User: Here are an antibody Fv and its target, an inositol monophosphatase family protein. How does the starting design sit?

Target: MTQRLHLVFGGELVTPERTEFKNVDDIHIVGMFPDYQSAHDAWKAEAQRTVDNAHMRYFIAHIHRLRDEEAEASPTEELG

Starting design: VH: EVKLVESGGGLVQPGGSLRLSCATSGFTFGDYHMAWVRQPPGKALEWLAFILRAAYEGTTDYSASVKGRFTISRDNSQSILYLQMNTLRAEDSATYYCARWESGIGSYIYWGQGTLVTVSA VL: QVLMTQTPLSLPVSLGDQASISCRSSQSLLNDKGNNKLEWYLQKPGQSPKLLIYKASNRASGVPDRFSGSGSGTDFTLKISRVEAEDLGVYYCFQGLDFPRTFGGGTKLEIK

A model of the two together, with the target as the first chain:
Amino acid sequence: MTQRLHLVFGGELVTPERTEFKNVDDIHIVGMFPDYQSAHDAWKAEAQRTVDNAHMRYFIAHIHRLRDEEAEASPTEELG
Amino acid sequence: EVKLVESGGGLVQPGGSLRLSCATSGFTFGDYHMAWVRQPPGKALEWLAFILRAAYEGTTDYSASVKGRFTISRDNSQSILYLQMNTLRAEDSATYYCARWESGIGSYIYWGQGTLVTVSA
Amino acid sequence: QVLMTQTPLSLPVSLGDQASISCRSSQSLLNDKGNNKLEWYLQKPGQSPKLLIYKASNRASGVPDRFSGSGSGTDFTLKISRVEAEDLGVYYCFQGLDFPRTFGGGTKLEIK
Repeated sequence: MTQRLHLVFGGELVTPERTEFKNVDDIHIVGMFPDYQSAHDAWKAEAQRTVDNAHMRYFIAHIHRLRDEEAEASPTEELG
Repeated sequence: EVKLVESGGGLVQPGGSLRLSCATSGFTFGDYHMAWVRQPPGKALEWLAFILRAAYEGTTDYSASVKGRFTISRDNSQSILYLQMNTLRAEDSATYYCARWESGIGSYIYWGQGTLVTVSA
Repeated sequence: QVLMTQTPLSLPVSLGDQASISCRSSQSLLNDKGNNKLEWYLQKPGQSPKLLIYKASNRASGVPDRFSGSGSGTDFTLKISRVEAEDLGVYYCFQGLDFPRTFGGGTKLEIK
């Protein structure tokens, strides 16, 4: 199995400059994707859908690190 | 005072290339999404390209008419927006505007004065 | 791509008349927050476009109250209650819902 799982999620931040969510219960889970390209496409779609709200921010989490130790280093757009 | 000033327009032959600049001042450039819009002489406005604010690391989108030929980019340290235009065609002749996206109301309030591009054999 | 159809293409008026311009989109412009992502711009001769109306019915700052926008979903209207000389130019509708963004074809408001 060569799946490299990526989680796409986002929500409204307290301020646009920080990565603290205003309300964690309202975080939008977009989905889990089998490769980076499909995750990036979904992430881009959500970023574009929400351009009217400067506090909205979407992220890609590289979940495959939990499964196979081939996980990518933390990119600048990931939480934690 | 928010200010947008386009430059780099001129006369170019078909198949040629041209790079437009939009110099910005009066705001924190990296916090804003930006766009290019063009208008052929006597014709309608045409939205061309969009680049997301710096937090989205240069994510872009394009109209079908220019995708693959034009590239929108930004230099956040110099506060300049660019449009690289390759493989120019006669139908690319137009006035080119840059505009700032206003996230609060979801529209373009601030526009430059435009720069004219003429593609002629 | 969302098609934006404006009618009429040209609208001759006398000063003081009411003017009405229609814009129809090929898809609903209603977003998940309940806002219609439809804008109206005016471009006067030799000038850059100027925002008049956003979210279908909200006047932008400094826009006189003789301008009003209405409609929802796919059918939108811009009305000018009493046309003044400064209102002459080309009016564009614009959808801000989907990428690529799209303008309507324009409506030229001109004196009879």

Advisor: Every structure and binding outcome here is a prediction, not a measurement. Numbering is sequential along each chain, and residues without a heavy-chain or light-chain label are the target's.

The Fv covers a helix running through Trp43 to Arg49 and the following loop, Val51 to Ala54. Heavy-chain His33, Phe50 and Trp101 surround Val51, while heavy-chain Tyr56 lies against Trp43, Ala47 and Arg57. Light-chain Asp32 and Lys37 form salt bridges with Arg49 and Asp52, respectively. This design is the first template, the best so far against which each round is compared.

User: The first round changes heavy-chain Arg53 to Lys, Ala55 to Ser and Tyr56 to His. The arginine hydrogen-bonds to the Ala54 backbone, the alanine touches Arg57, and the tyrosine adds a hydrogen bond with the Tyr58 backbone to its packing. What happens?

Advisor: Predicted affinity decreases. The variant has no reliable placement, so its contacts are unknown and no single mutation can be blamed.

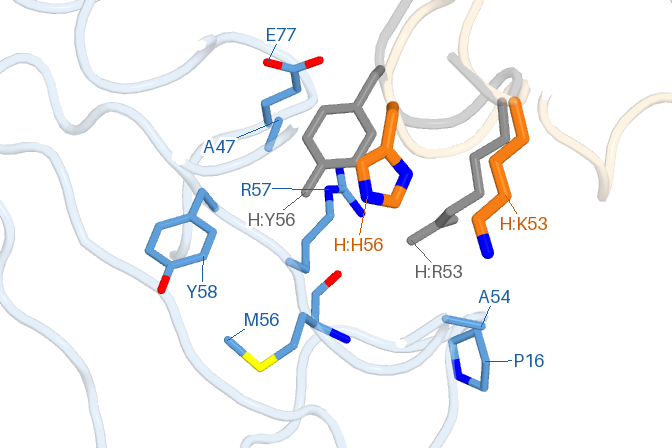
Heavy-chain Tyr56 to His and Arg53 to Lys, overlaid on the template's pose near Ala54, Arg57 and Tyr58, with old side chains gray, new ones orange and target residues blue. Each close-up shows one of several predicted models, with close polar atoms joined by dashes; a bond that most other predictions lack is treated as absent in the text.

User: What about light-chain Phe99 to Gln? The ring rests against Gln48.

Advisor: This is predicted to impair binding. The pose becomes uncertain, perhaps because a flexible, polar side chain cannot replace the ring's broad surface.

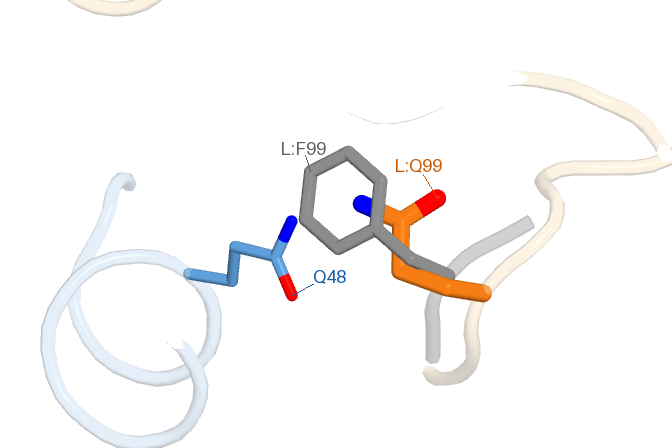
Light-chain Phe99 to Gln beside Gln48.

User: Suppose heavy-chain Leu52 goes to Arg, heavy-chain Gly106 to Asp and light-chain Phe99 to Arg. The leucine grazes Ala47 and Val51, the glycine grazes Asp52, and the phenylalanine meets Gln48.

Advisor: The variant is predicted to bind more weakly, and no clear complex emerges. Charge beside nonpolar Val51, an acid near Asp52 or the lost ring could each contribute.

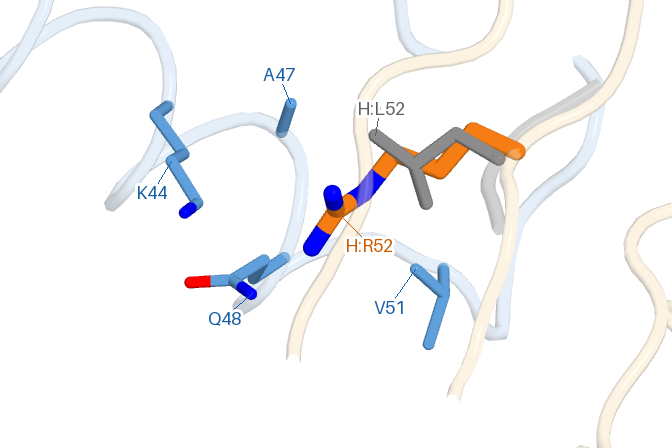
Heavy-chain Leu52 to Arg, overlaid on the template's pose near Ala47 and Val51.

User: And heavy-chain Tyr56 to Phe alone, where the tyrosine contacts Trp43, Ala47, Arg57 and the Tyr58 backbone?

Advisor: Predicted binding is reduced, with no dependable pose. Only the hydroxyl is removed, which suggests that its hydrogen bonding matters.

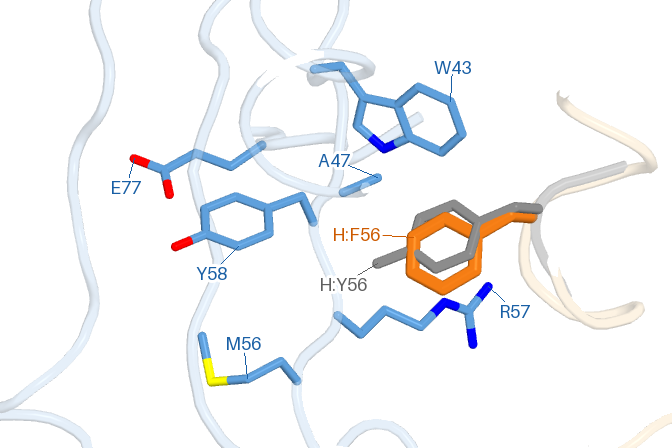
Heavy-chain Tyr56 to Phe among Trp43, Ala47, Arg57 and Tyr58.

User: Heavy-chain Ser103 hydrogen-bonds to the Val51 backbone and touches Asp52 and Ala54. What does Ser103 to Phe do?

Advisor: Predicted binding is essentially unchanged, so the template stays. The ring spreads from Val51 to Ala54, but the serine's hydrogen bond goes. Heavy-chain His33 also replaces heavy-chain Trp101 in bonding to the Val51 backbone. Gains and losses plausibly cancel.

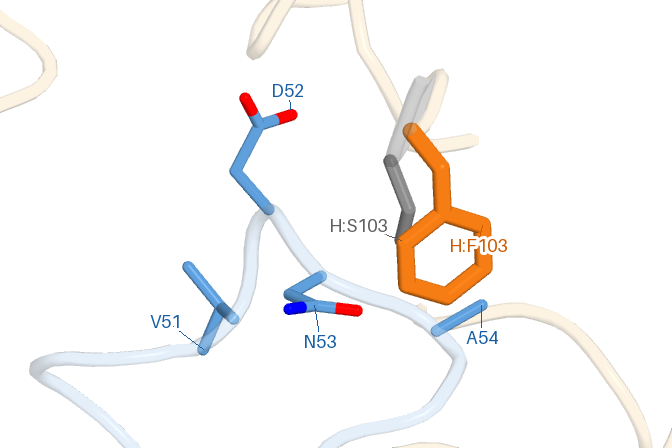
Heavy-chain Ser103 to Phe along Val51, Asp52, Asn53 and Ala54.

User: What if heavy-chain Ser103 to Phe, at that same loop, comes with heavy-chain Leu52 to Phe and light-chain Asp32 to Arg? The leucine only brushes Ala47 and Val51, and the aspartate pairs with Arg49.

Advisor: Predicted affinity stays about level, and nothing is carried forward. Heavy-chain Phe52 covers Ala47, Gln48 and Val51, heavy-chain Phe103 covers Asp52 to Ala54, and heavy-chain Asp61 gains a salt bridge with Lys44. However, light-chain Arg32 puts positive charge near Arg49, and heavy-chain Trp101 loses its hydrogen bond, which may offset the gains.

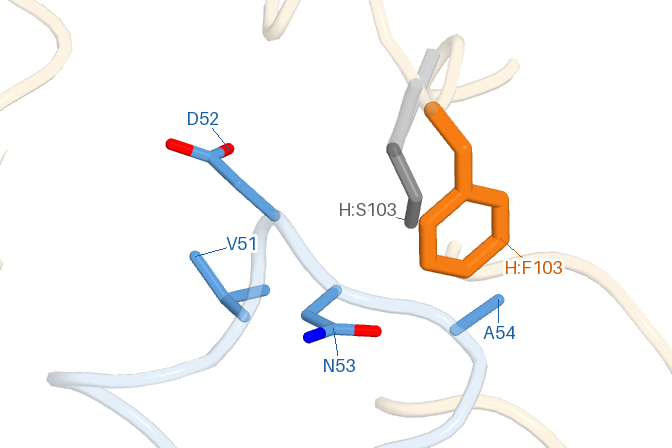
Heavy-chain Ser103 to Phe beside the loop from Val51 to Ala54.

User: How does heavy-chain Gly106 to Arg fare? The glycine hardly reaches Asp52.

Advisor: It is expected to reduce affinity. Despite the complementary charge, no convincing pose results. The binder's loop may need glycine's small size or flexibility.

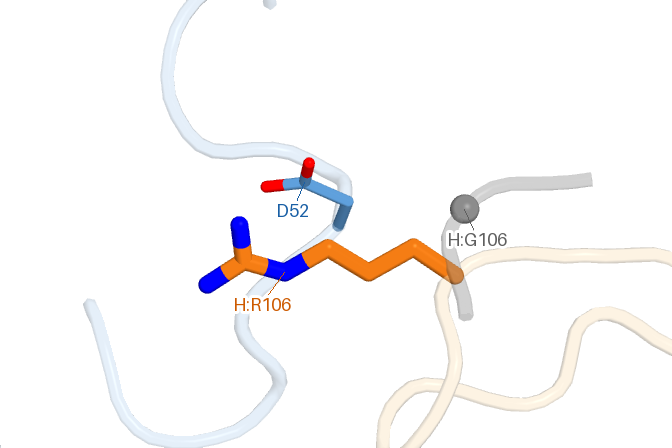
Heavy-chain Gly106 to Arg near Asp52.

User: Heavy-chain His33 sits against Val51. What about His33 to Val?

Advisor: Weaker binding is predicted, and the placement is unclear. Valine is shorter and its side chain cannot hydrogen-bond, so it may serve this spot less well.

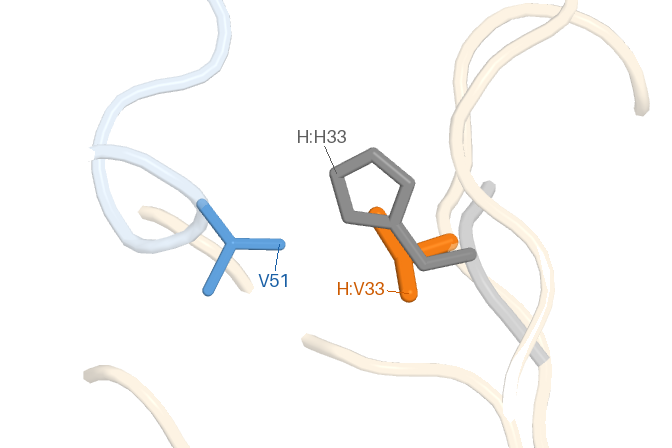
Heavy-chain His33 to Val beside Val51.

User: And heavy-chain Tyr56 to Lys, replacing the ring that lies against Trp43, Ala47 and Arg57?

Advisor: Predicted affinity falls, without a trustworthy pose. Lysine lacks both ring and hydroxyl, and its charge probably suits neighboring Arg57 poorly.

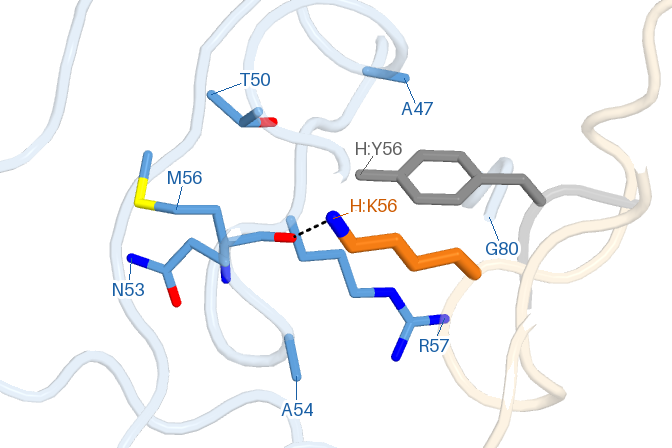
Heavy-chain Tyr56 to Lys near Ala47, Met56 and Arg57.

User: Next come heavy-chain Thr59 to Arg, heavy-chain Ser103 to Asp and light-chain Phe99 to Tyr. The old residues touch Lys44, the Val51 loop and Gln48, respectively.

Advisor: Together they are predicted to impair binding. No firm pose is available to explain it, though like charges could meet at both Lys44 and Asp52.

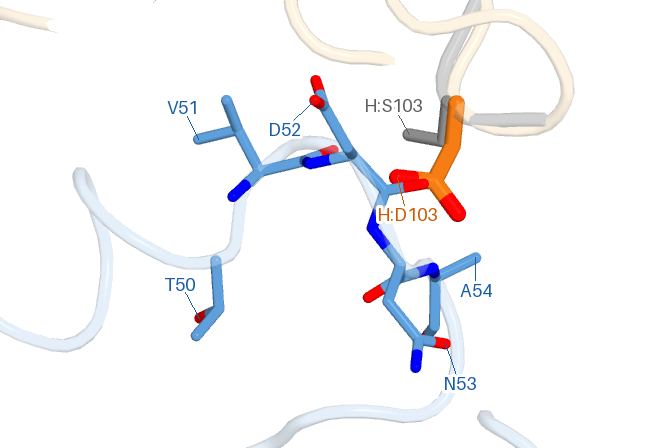
Heavy-chain Ser103 to Asp, overlaid on the template's pose near Val51, Asp52 and Ala54.

User: What about heavy-chain Thr59 to Trp, at the contact with Lys44?

Advisor: The variant is predicted to bind more weakly and has no settled position. Tryptophan may be too bulky this close to the helix.

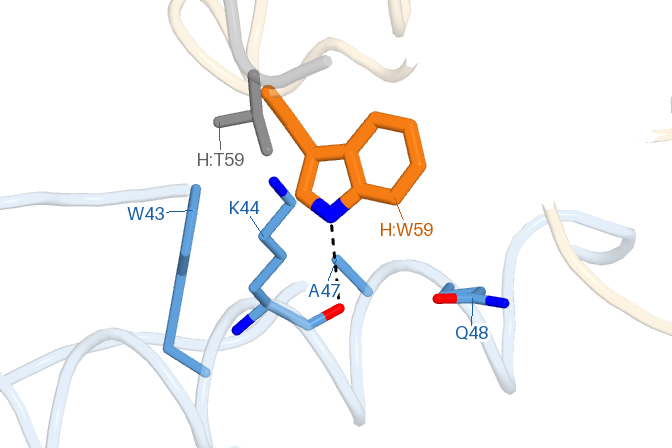
Heavy-chain Thr59 to Trp near Trp43, Lys44, Ala47 and Gln48.

User: Consider heavy-chain Tyr56 to Arg, heavy-chain Ser103 to Ala and light-chain Asp32 to Asn. These residues currently engage the Trp43 and Arg57 patch, the Val51 loop and Arg49.

Advisor: Predicted binding is reduced, and the contacts cannot be read reliably. Losing the tyrosine fits earlier rounds, but the other mutations may contribute too.

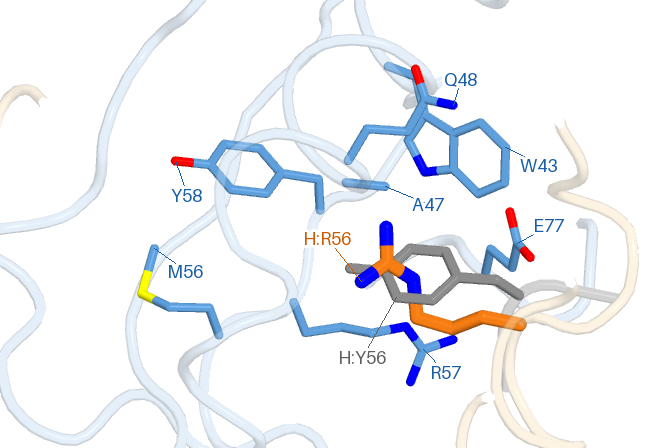
Heavy-chain Tyr56 to Arg, overlaid on the template's pose near Trp43, Ala47 and Arg57.

User: What of heavy-chain Glu57 to Ser, heavy-chain Ser103 to Pro and light-chain Phe99 to Gln? The glutamate has no lasting contact, the serine bonds to Val51, and the phenylalanine meets Gln48.

Advisor: This set is expected to reduce affinity, and its pose is unresolved. The glutamine is already unfavorable alone, so little can be concluded about the others.

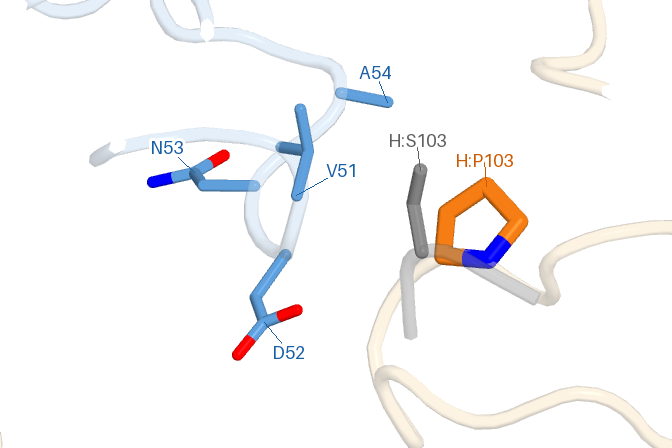
Heavy-chain Ser103 to Pro, overlaid on the template's pose along Val51 to Ala54.

User: Another round takes heavy-chain Ala55 to Gly, heavy-chain Ser103 to Arg and light-chain Arg101 to Tyr. The alanine touches Arg57, the serine lines the Val51 loop, and the arginine just brushes Val51.

Advisor: Predicted affinity decreases. With no credible complex, the cause remains open, and the template stays.

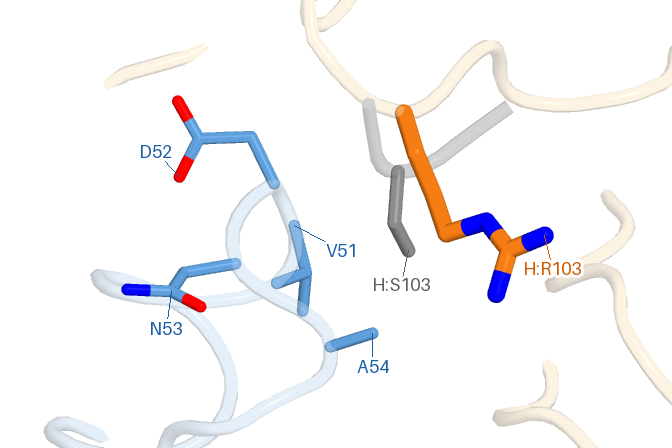
Heavy-chain Ser103 to Arg near Val51, Asp52, Asn53 and Ala54.

User: What about heavy-chain Leu52 to Phe, heavy-chain Trp101 to His and light-chain Asp32 to Arg? The leucine skims Ala47 and Val51, the tryptophan touches Val51 and bonds to its backbone, and the aspartate pairs with Arg49.

Advisor: This variant is predicted to bind much more tightly and becomes the template, with all three mutations. Heavy-chain His101 touches Val51 and hydrogen-bonds to Asp52, while heavy-chain Phe52 covers Ala47, Gln48 and Val51. Light-chain Arg32 lies against Arg49 despite their like charges.

Elsewhere, heavy-chain His33 bonds to the Val51 backbone as heavy-chain Ser103 lets go of it. Heavy-chain Tyr56 switches its backbone partner from Tyr58 to Met56, and heavy-chain Asp61 pairs with Lys44. The smaller, polar histidine may suit Asp52 better than tryptophan does, but this round alone cannot assign credit.

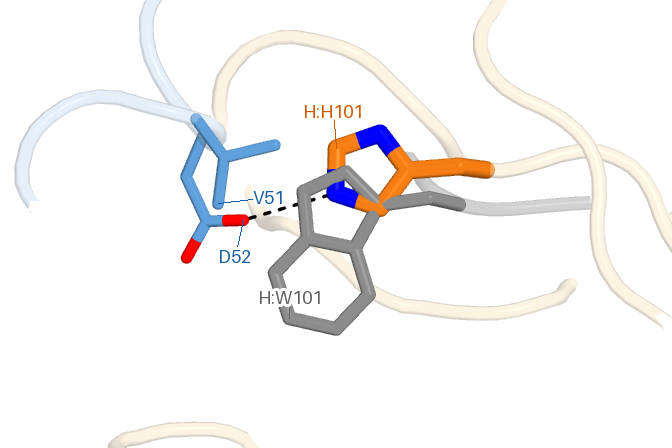
Heavy-chain Trp101 to His beside Val51 and Asp52.

User: In this template, light-chain Arg101 forms a salt bridge with Asp52. What does Arg101 to Gln do?

Advisor: It is predicted to impair binding and is not kept. The glutamine makes no stable contact, heavy-chain Asp61 loses its bridge to Lys44, and heavy-chain Ser103 loses a backbone bond to Ala54. Positive charge near Asp52 probably helps hold this arrangement.

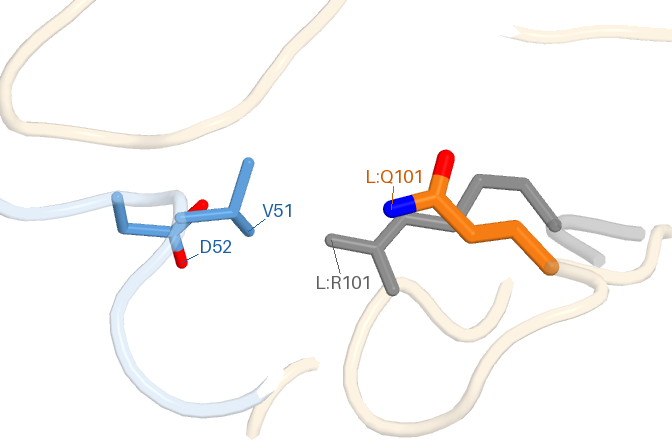
Light-chain Arg101 to Gln near Val51 and Asp52.

User: And heavy-chain Ser103 to Phe on this template, where the serine hydrogen-bonds to the Ala54 backbone?

Advisor: Here it is expected to enhance affinity, and it is kept. The ring lies across Asp52, Asn53 and Ala54, apparently outweighing the lost hydrogen bond and heavy-chain His101's lost contact with Val51. The same mutation is neutral in the starting design, so context matters. This variant also differs from the neutral sixth round's only by heavy-chain His101, which supports a real contribution from that histidine.

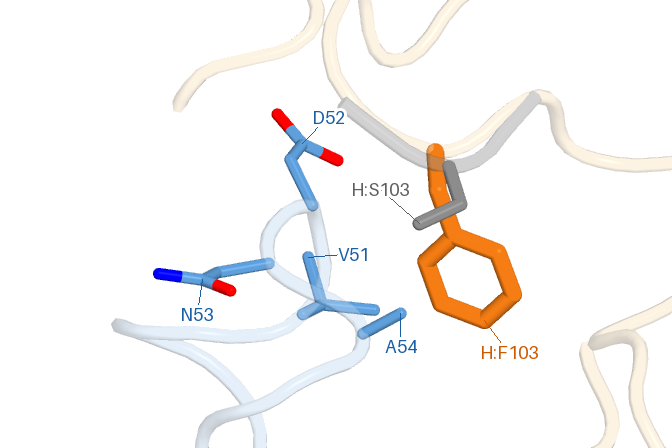
Heavy-chain Ser103 to Phe against Val51, Asp52, Asn53 and Ala54.

User: Which design is best overall?

Advisor: The one with heavy-chain Leu52 to Phe, Trp101 to His and Ser103 to Phe, plus light-chain Asp32 to Arg. Its interface is modelled with confidence, and its predicted binding is far better than the starting design's.

Final design: VH: EVKLVESGGGLVQPGGSLRLSCATSGFTFGDYHMAWVRQPPGKALEWLAFIFRAAYEGTTDYSASVKGRFTISRDNSQSILYLQMNTLRAEDSATYYCARHEFGIGSYIYWGQGTLVTVSA VL: QVLMTQTPLSLPVSLGDQASISCRSSQSLLNRKGNNKLEWYLQKPGQSPKLLIYKASNRASGVPDRFSGSGSGTDFTLKISRVEAEDLGVYYCFQGLDFPRTFGGGTKLEIK

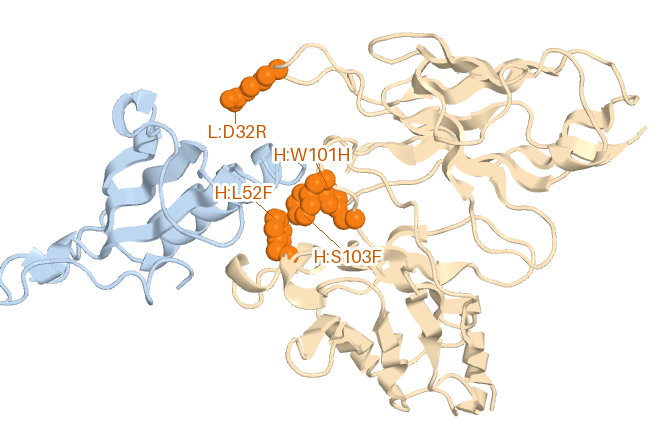
The final complex, with the target pale blue, the binder pale orange and side chains that differ from the start as orange spheres.

User: What does this target want from a binder?

Advisor: The predictions favor rings around Val51 and the adjoining helix: heavy-chain His33, Phe50 and Phe52, and light-chain Phe99. They favor tyrosine at heavy-chain 56, combining packing with a hydrogen bond to the backbone. Asp52 suits hydrogen-bond donors and positive partners, namely heavy-chain His101 and light-chain Lys37. Light-chain Arg101 is also worth keeping, although its salt bridge is not evident in the final model. In this setting, phenylalanine at heavy-chain 103 usefully covers the loop, while Lys44 meets a compact heavy-chain Thr59 and an acidic heavy-chain Asp61.

The predictions disfavor replacing heavy-chain Tyr56, giving up the rings of heavy-chain His33 or light-chain Phe99, and adding bulk at heavy-chain 59 or 106. Light-chain Arg32 is never tested alone, so it is no argument for placing like charges together.